Biochemist: The target is an isochorismatase from Actinomycetes: MTTSTSDQTIVSRQTALMLMDFQPAILSRIPHRDALMESVRVALGWAREHGVKVVFVRVAFAPEDYDAIPHHHKAFGPAKQGRLFADGDPALEVDPALAVRDGDIVVRKTRYGAFSTTDLHALFGDESIDTLVVGGISTAGVVLSTVREASDQDYRIFVLADATDDPDPEVHRVLIAKVLPRQADVITTADLNALVRNVRPASAVVDG

The starting nanobody, numbered sequentially along its chain, is: EVQLVESGGGLVQAGGSLRLSCVASGITEDLPIMAWYRQPPGNERDWVATIIGDKIKYADSVKGRFTVSRDNAKNTLYLQMNSLEPEDTATYYCWDWMRAIWGQGTLVTVSS

Folding the sequences together gives this model.
């Protein structure tokens, strides 16, 4: 007898859990923050238990990063002008509740996606990572961009719908239901244990 | 629908005061990353002030004269502008980081 997800099992040591932009300054905008953070803690516990690489992504700008933003950039031009998200503010660190450990990867990005302004793809190559389990804020921001980039880089992708959120519920619903499934398996944290379960032989019942 | 609507602009004499409002419909009461900008006639849009959570930062040109505040019950961000100078003449915009959206702006004219 196989589990309902027997064809979807992962190789834990080739898998990364990516938790993106869980920073106090960003989390304060999320109306269901407590439920979101509970799901993130469940995903972290799962990753720790099964030897899945943990990756935190955060957005913040060093002084030279602002110089690289063109004035016409619709989304990030205002960040340049106001020097928003200047690195060094504790509210821009990974939320302390997530208890970053030695051995976790922490990358700092300066645009939407987790790959385009970081060395993360190269780091995953060095670690033989080919499978991503992702969550983040916002669904239309870092999650959408990262999933599309990861698909273009041939990763196997799972999106944790309950560890992903957007201040606009309609945007979140449409992306989760109709867009992200084109590149990823959209699951919840309740599905995580099934990804690592071994199939038991049918004869195991007889040995009882 | 998410919208930002500014109001409270008008004509004022130098040395006077105005309070601008930005009503944020469709956004939750926690508006931790919002900003005020202004666009002087014929010039680029300039940063005025940012609110991130309960921290507020001001451009040097307005520090001590302008104050940002928030009324969560009304879902409204305010810009109190005191000791106005002719150089403060501009269309004032509020902006939301998460959605990268602007309001339509409200014109402030400071006459000498």
């Amino acid at each position: 007898m196989t589990t309902s997800t027997s064809d979807q099992t992962i190789v834990s040591r080739q898998t990364a859990l990516m938790l993106m932009d869980f920073q106090p300054a960003i989390l304060s905008r999320i109306p269901h923050r407590d439920a979101l953070m509970e799901s993130v803690r469940v995903a972290l516990g799962w990753a720790r238990e099964h030897g899945v690489k943990v990756v935190f992504v955060r957005v913040a700008f060093a002084p030279e990063d602002y110089d690289a933003i063109p004035h016409h950039h619709k989304a990030f031009g205002p960040a340049k002008q106001g020097r928003l998200f200047a690195d060094g503010d504790p509210a821009l660190e990974v939320d302390p509740a997530l208890a970053v450990r030695d051995g976790d990867i922490v990358v700092r990005k300066t645009r939407y996606g987790a790959f385009s302004t970081t060395d993360l793809h190269a780091l995953f190559g060095d670690e033989s990572i080919d499978t991503l389990v992702v969550g983040g804020i916002s669904t239309a921001g870092v999650v959408l961009s990262t999933v599309r980039e990861a698909s273009d880089q041939d990763y196997r992708i799972f999106v944790l719908a309950d560890a992903t959120d957007d201040p606009d519920p309609e945007v979140h619903r449409v992306l989760i239901a109709k867009v992200l499934p084109r590149q990823a398996d959209v699951i919840t944290t309740a599905d995580l244990n099934a990804l690592v379960r071994n199939v038991r032989p049918a004869s195991a019942v007889v040995d009882g | 629908e998410v919208q930002l609507v500014e109001s409270g602009g008008g004509l004022v004499q130098a040395g006077g005061s105005l309070r601008l409002s930005c009503v944020a419909s469709g956004i939750t009461e926690d508006l931790p990353i919002m900003a005020w900008y202004r666009q002087p006639p014929g010039n680029e849009r300039d940063w005025v002030a940012t609110i991130i959570g309960d921290k507020i930062k001001y451009a040097d040109s307005v520090k001590g004269r302008f104050t940002v505040s928030r009324d969560n019950a009304k879902n409204t961000l305010y810009l109190q502008m005191n000791s106005l100078e002719p150089e403060d003449t501009a269309t004032y915009y509020c902006w939301d980081w998460m959605r990268a959206i602007w309001g339509q702006g409200t014109l402030v004219t400071v006459s000498s």

Structural biologist: All structures and outcomes here are computed predictions, untested by experiment.

Biochemist: What's the likely effect of L31I+R99Y?

Structural biologist: Likely no real change in binding. Binder Leu31 in CDR1 only grazes target Arg29, while isoleucine meets target Ser28 and adds a backbone hydrogen bond. In CDR3, tyrosine rests on target Pro167 just as arginine does. Only gains are carried forward, so the starting design remains the parent.

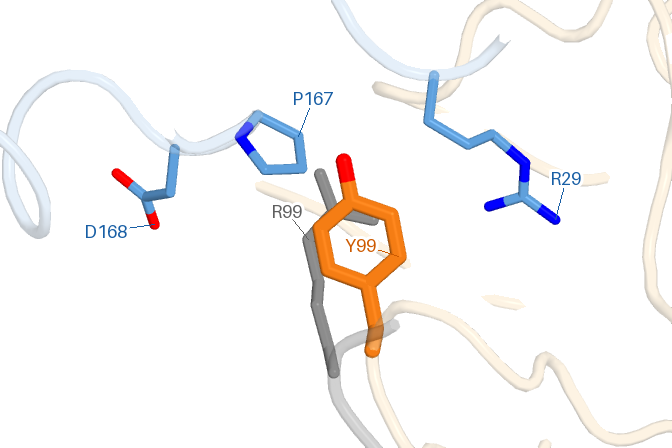
R99Y is shown with the old side chain gray, the new one orange, and target Arg29, Pro167 and Asp168 blue. Dashes in these pictures mark polar contacts in a single prediction; the description keeps to bonds found in a majority of the models.

Biochemist: Does L31F+A100Y improve affinity?

Structural biologist: No, predicted affinity drops. The parent's small Ala100 sits against target Ala75. Two added rings may be hard to accommodate, but the variant has no reliable placement to confirm that.

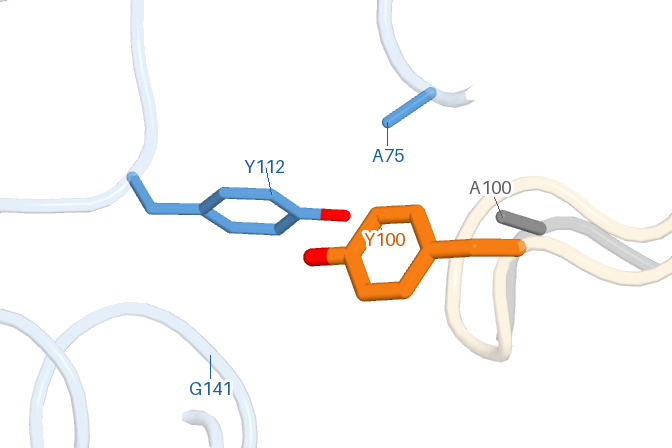
A100Y is shown with target Ala75, Tyr112 and Gly141.

Biochemist: Up, down or flat: binding after W95I+M98I?

Structural biologist: Sharply down, in the prediction. In the parent's CDR3, Trp95 covers target Pro78 and Leu84, and Met98 reaches target Pro167. Shorter, branched isoleucines may not span those distances, though how this variant docks is uncertain.

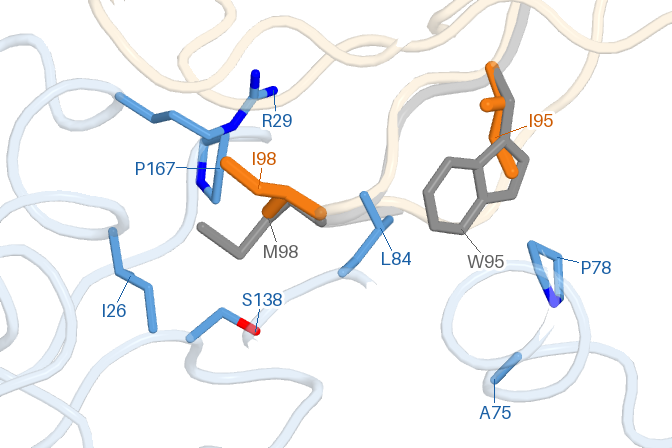
W95I+M98I is overlaid on the parent's pose, with target Pro78, Leu84 and Pro167.

Biochemist: How would you tag P32S: better, worse or tie?

Structural biologist: Far better in predicted binding, and it becomes the parent. Binder Pro32 hardly reaches target Arg29, whereas serine's backbone hydrogen-bonds to it. Binder Glu29 gains a salt bridge and binder Asp30 a backbone hydrogen bond to that same arginine, although two CDR2 contacts go. Removing proline's ring probably frees CDR1 to settle around it.

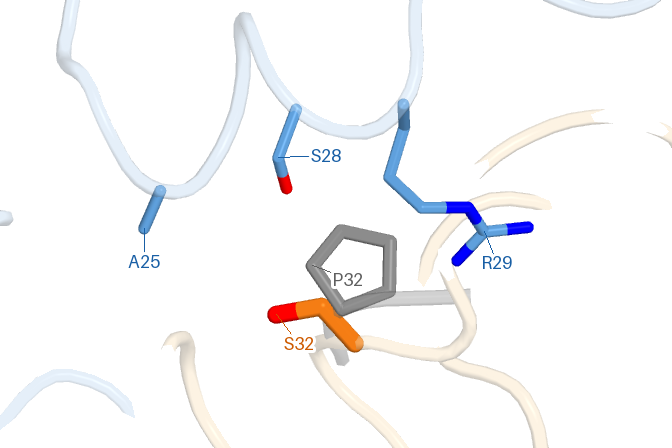
P32S is shown with target Ala25, Ser28 and Arg29.

Biochemist: What should we expect from I33L+G53Y?

Structural biologist: Likely a gain in binding, so both swaps are kept. In CDR2, Gly53 has no lasting contact, but tyrosine lies across target Pro24, Ala25, Ser28 and Ala91. Leucine at binder position 33 trades target Leu84 for Ala25, keeping Ile26 and Phe85. The ring plausibly buries more surface, but the swaps' effects can't be separated.

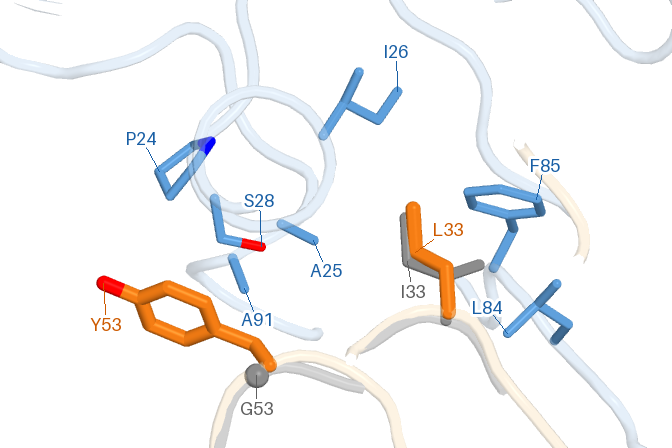
I33L+G53Y is shown with target Pro24, Ala25, Ile26, Ser28, Phe85 and Ala91.

Biochemist: Could you tell me whether E29G+L33I improves affinity?

Structural biologist: No, modelled affinity is steady. Glycine gives up the salt bridge to target Arg29, and isoleucine shifts from target Ala25 back to Leu84. New packing elsewhere, on target Pro31 and Phe85, may compensate.

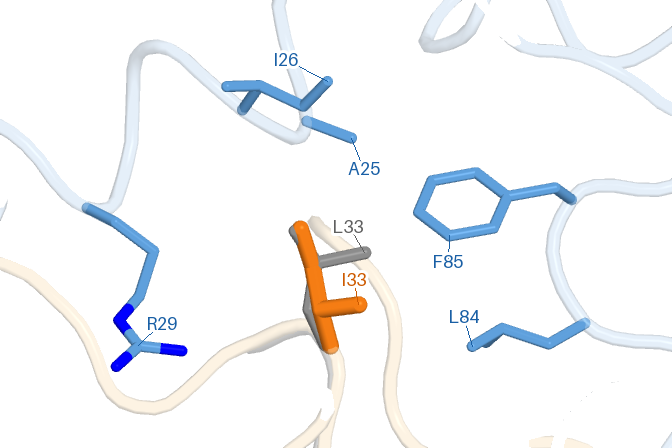
L33I is shown with target Ala25, Ile26, Leu84 and Phe85.

Biochemist: Is binding up, down or flat after T50A+A100I?

Structural biologist: Predicted to go up, making this the new parent. In CDR2, alanine settles against target Leu84, which threonine only skims. Binder Ala100 has no stable contact by now, while isoleucine reaches target Lys74 and Ala75. Closer nonpolar packing at either site may explain the gain, which comes despite binder Glu29 losing its salt bridge.

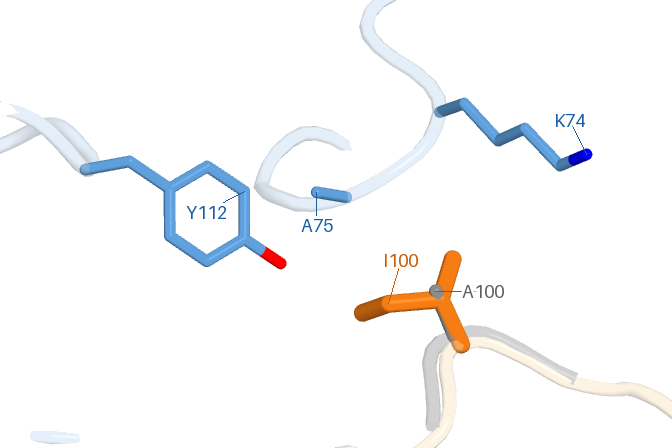
A100I is shown with target Lys74, Ala75 and Tyr112.

Biochemist: Better, worse or tie for S32R+L33F?

Structural biologist: Far worse, as modelled. Arginine loses serine's backbone bond to target Arg29 and brings a like charge into its neighbourhood. Phenylalanine makes its own backbone bond there but loses leucine's contact with target Ile26. Charge, bulk or both may be unwelcome against this helix.

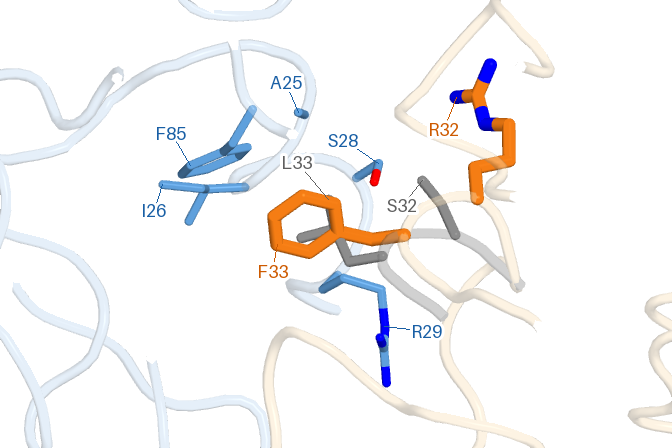
S32R+L33F is shown with target Ile26, Ser28, Arg29 and Phe85.

Biochemist: What's the likely effect of T28I+M98R?

Structural biologist: Likely a large loss in binding. Binder position 28 scarcely engages either way. Binder Met98 nestles among target Ile26, Arg29 and Pro167, and arginine keeps only Pro167. A positive charge probably suits that greasy spot beside another arginine poorly, though CDR1 contacts shift too and neither swap is tested alone.

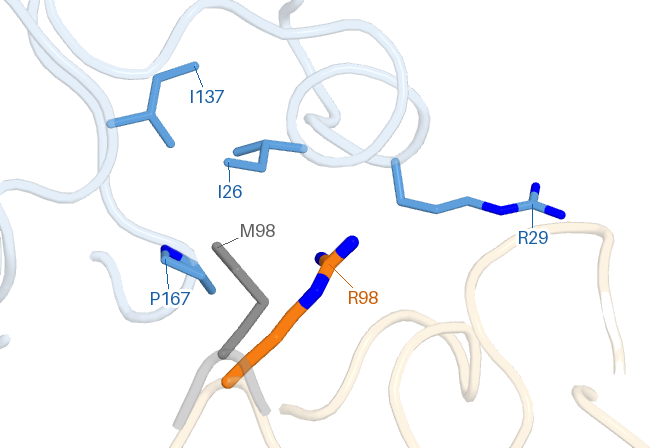
M98R is shown with target Ile26, Arg29, Ile137 and Pro167.

Biochemist: Does affinity improve with E29N+I100L?

Structural biologist: No, computed affinity holds steady. Binder Glu29 lies against target Ile30 and Pro31; asparagine touches target Arg29 and Pro31 and hydrogen-bonds to the backbone of target Ser28. Leucine keeps target Ala75 but loses Lys74, so small changes may cancel.

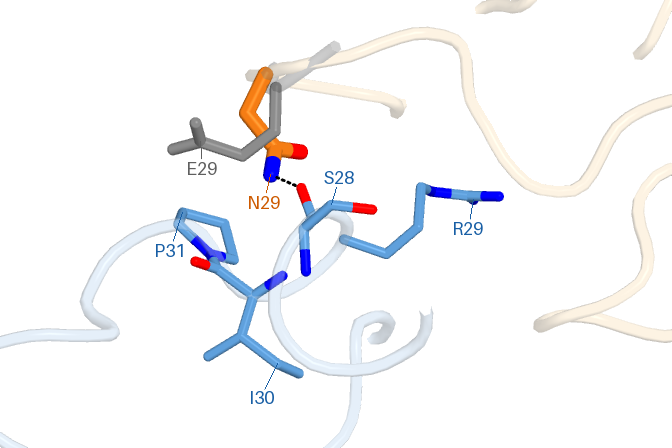
E29N is shown with target Ser28, Arg29, Ile30 and Pro31.

Biochemist: Up, down or flat for L33I alone?

Structural biologist: Flat, by prediction. Isoleucine keeps target Arg29 and Phe85 but lets go of Ala25 and Ile26. Target Arg29 loses its bond to binder Ser32 and pairs with binder Glu29 and Asp30, suggesting CDR1 has interchangeable ways to hold it.

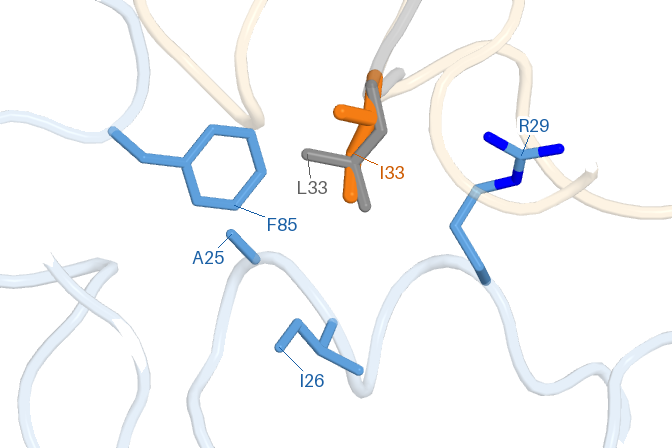
L33I is shown with target Ala25, Ile26, Arg29 and Phe85.

Biochemist: Which tag fits E29Y+I52L: better, worse or tie?

Structural biologist: Worse in predicted binding. Tyrosine keeps target Pro31 but loses Ile30, and leucine in CDR2 only brushes target Phe85, where isoleucine makes real contact. Binder Trp97 also slips off target Pro78 and Leu84, so looser hydrophobic packing may be the cost.

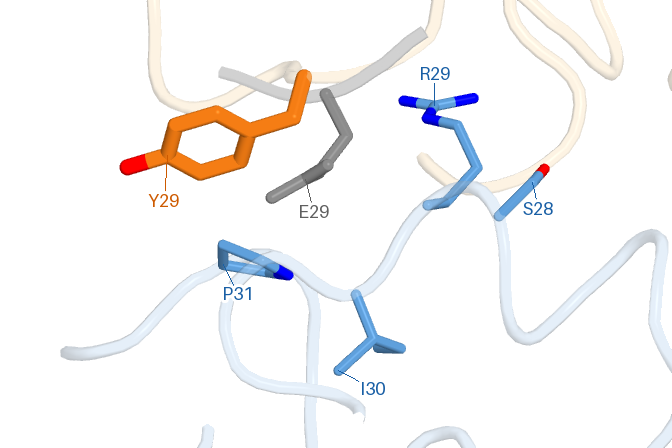
E29Y is shown with target Ser28, Arg29, Ile30 and Pro31.

Biochemist: What is A50G+W97Y likely to do?

Structural biologist: Likely little to binding. Glycine nearly loses target Leu84. Tyrosine gives up tryptophan's contact with target Pro78 but still covers Ala79, Leu84 and Phe85. A smaller aromatic seems adequate, perhaps helped by extra packing from binder Ile52.

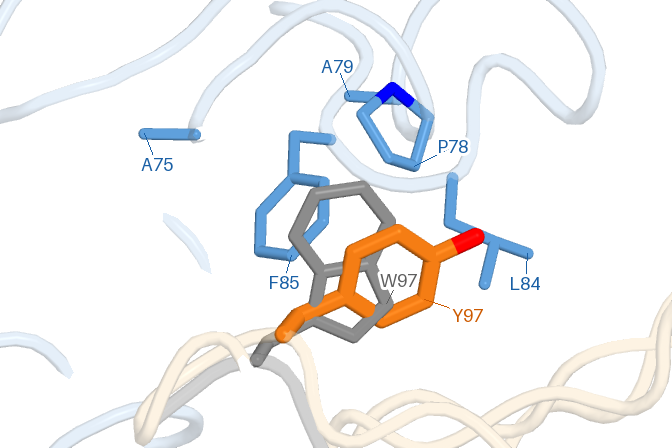
W97Y is shown with target Pro78, Ala79, Leu84 and Phe85.

Biochemist: Would S32D+I100M improve affinity?

Structural biologist: No, affinity is expected to drop. Aspartate keeps serine's backbone bond to target Arg29 without adding a salt bridge, and methionine exchanges target Lys74 for Tyr112. Burying an unpaired charge could be costly, but the contacts don't clearly explain the loss.

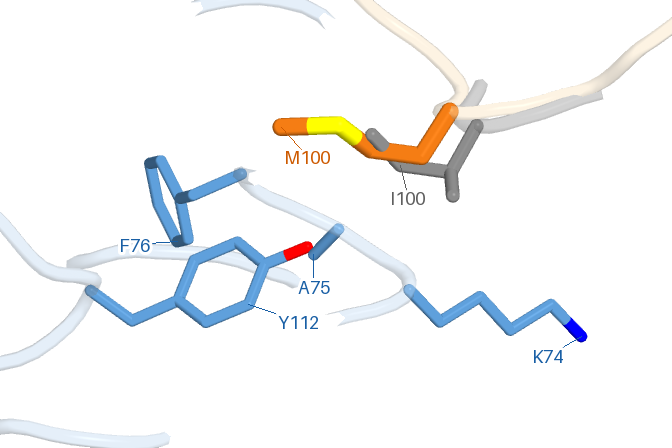
I100M is shown with target Lys74, Ala75, Phe76 and Tyr112.

Biochemist: After I27V+R99H, is binding up, down or flat?

Structural biologist: Computed to be flat. The shorter valine largely withdraws from target Arg29. Histidine stays against target Pro167 but loses arginine's hydrogen bond there and its contact with target Asp168. Relieving repulsion from target Arg29 may offset that.

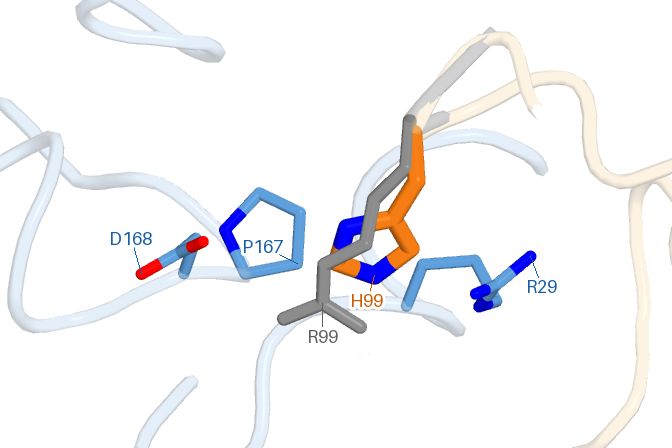
R99H is shown with target Arg29, Pro167 and Asp168.

Biochemist: Tag R99P: better, worse or tie?

Structural biologist: A predicted tie. Proline sheds the contacts with target Pro167 and Asp168, along with the like charge near target Arg29. Binder Arg99 apparently contributes little on balance.

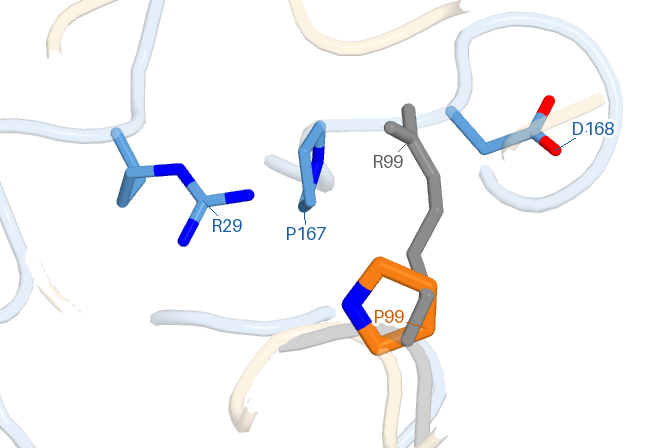
R99P is shown with target Arg29, Pro167 and Asp168.

Biochemist: Which design comes out best overall?

Structural biologist: The one carrying P32S+I33L+T50A+G53Y+A100I. Its interface is confidently modelled, and it is predicted to bind far better than the start: EVQLVESGGGLVQAGGSLRLSCVASGITEDLSLMAWYRQPPGNERDWVAAIIYDKIKYADSVKGRFTVSRDNAKNTLYLQMNSLEPEDTATYYCWDWMRIIWGQGTLVTVSS

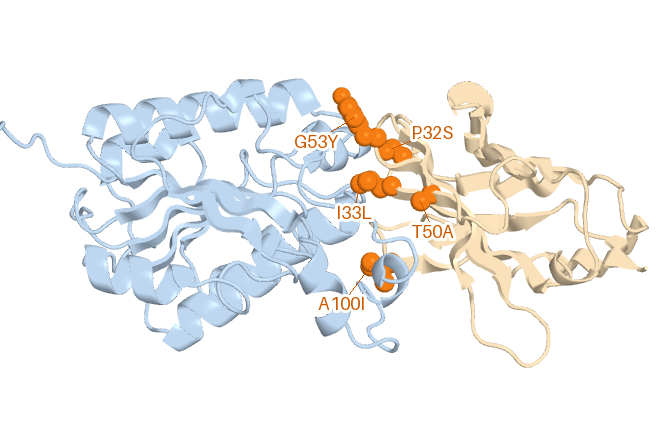
The final complex is shown with the target pale blue, the binder pale orange, and side chains changed from the start as orange spheres.

Biochemist: So what does this target want from a binder?

Structural biologist: The predictions favor a CDR1 fitted around target Arg29, with serine replacing proline at binder position 32 as the clearest single gain, and leucine or isoleucine at 33. They also favor nonpolar cover over target Pro78, Leu84 and Phe85, supplied by binder Trp95, an aromatic at 97, Ile52 and a small residue at 50. Binder Tyr53 on the helix, Met98 beside target Ile26, and binder Ile100 against target Lys74 and Ala75 extend that surface, though the evidence comes from paired swaps.

Binder position 99 is tolerant, and the salt bridge from binder Glu29 looks dispensable. Judging again from pairs, the binder changes to avoid are charge at 32, arginine at 98, isoleucines at 95 and 98, and rings at 31, 33 or 100, with caution over Tyr29, Leu52 and Met100.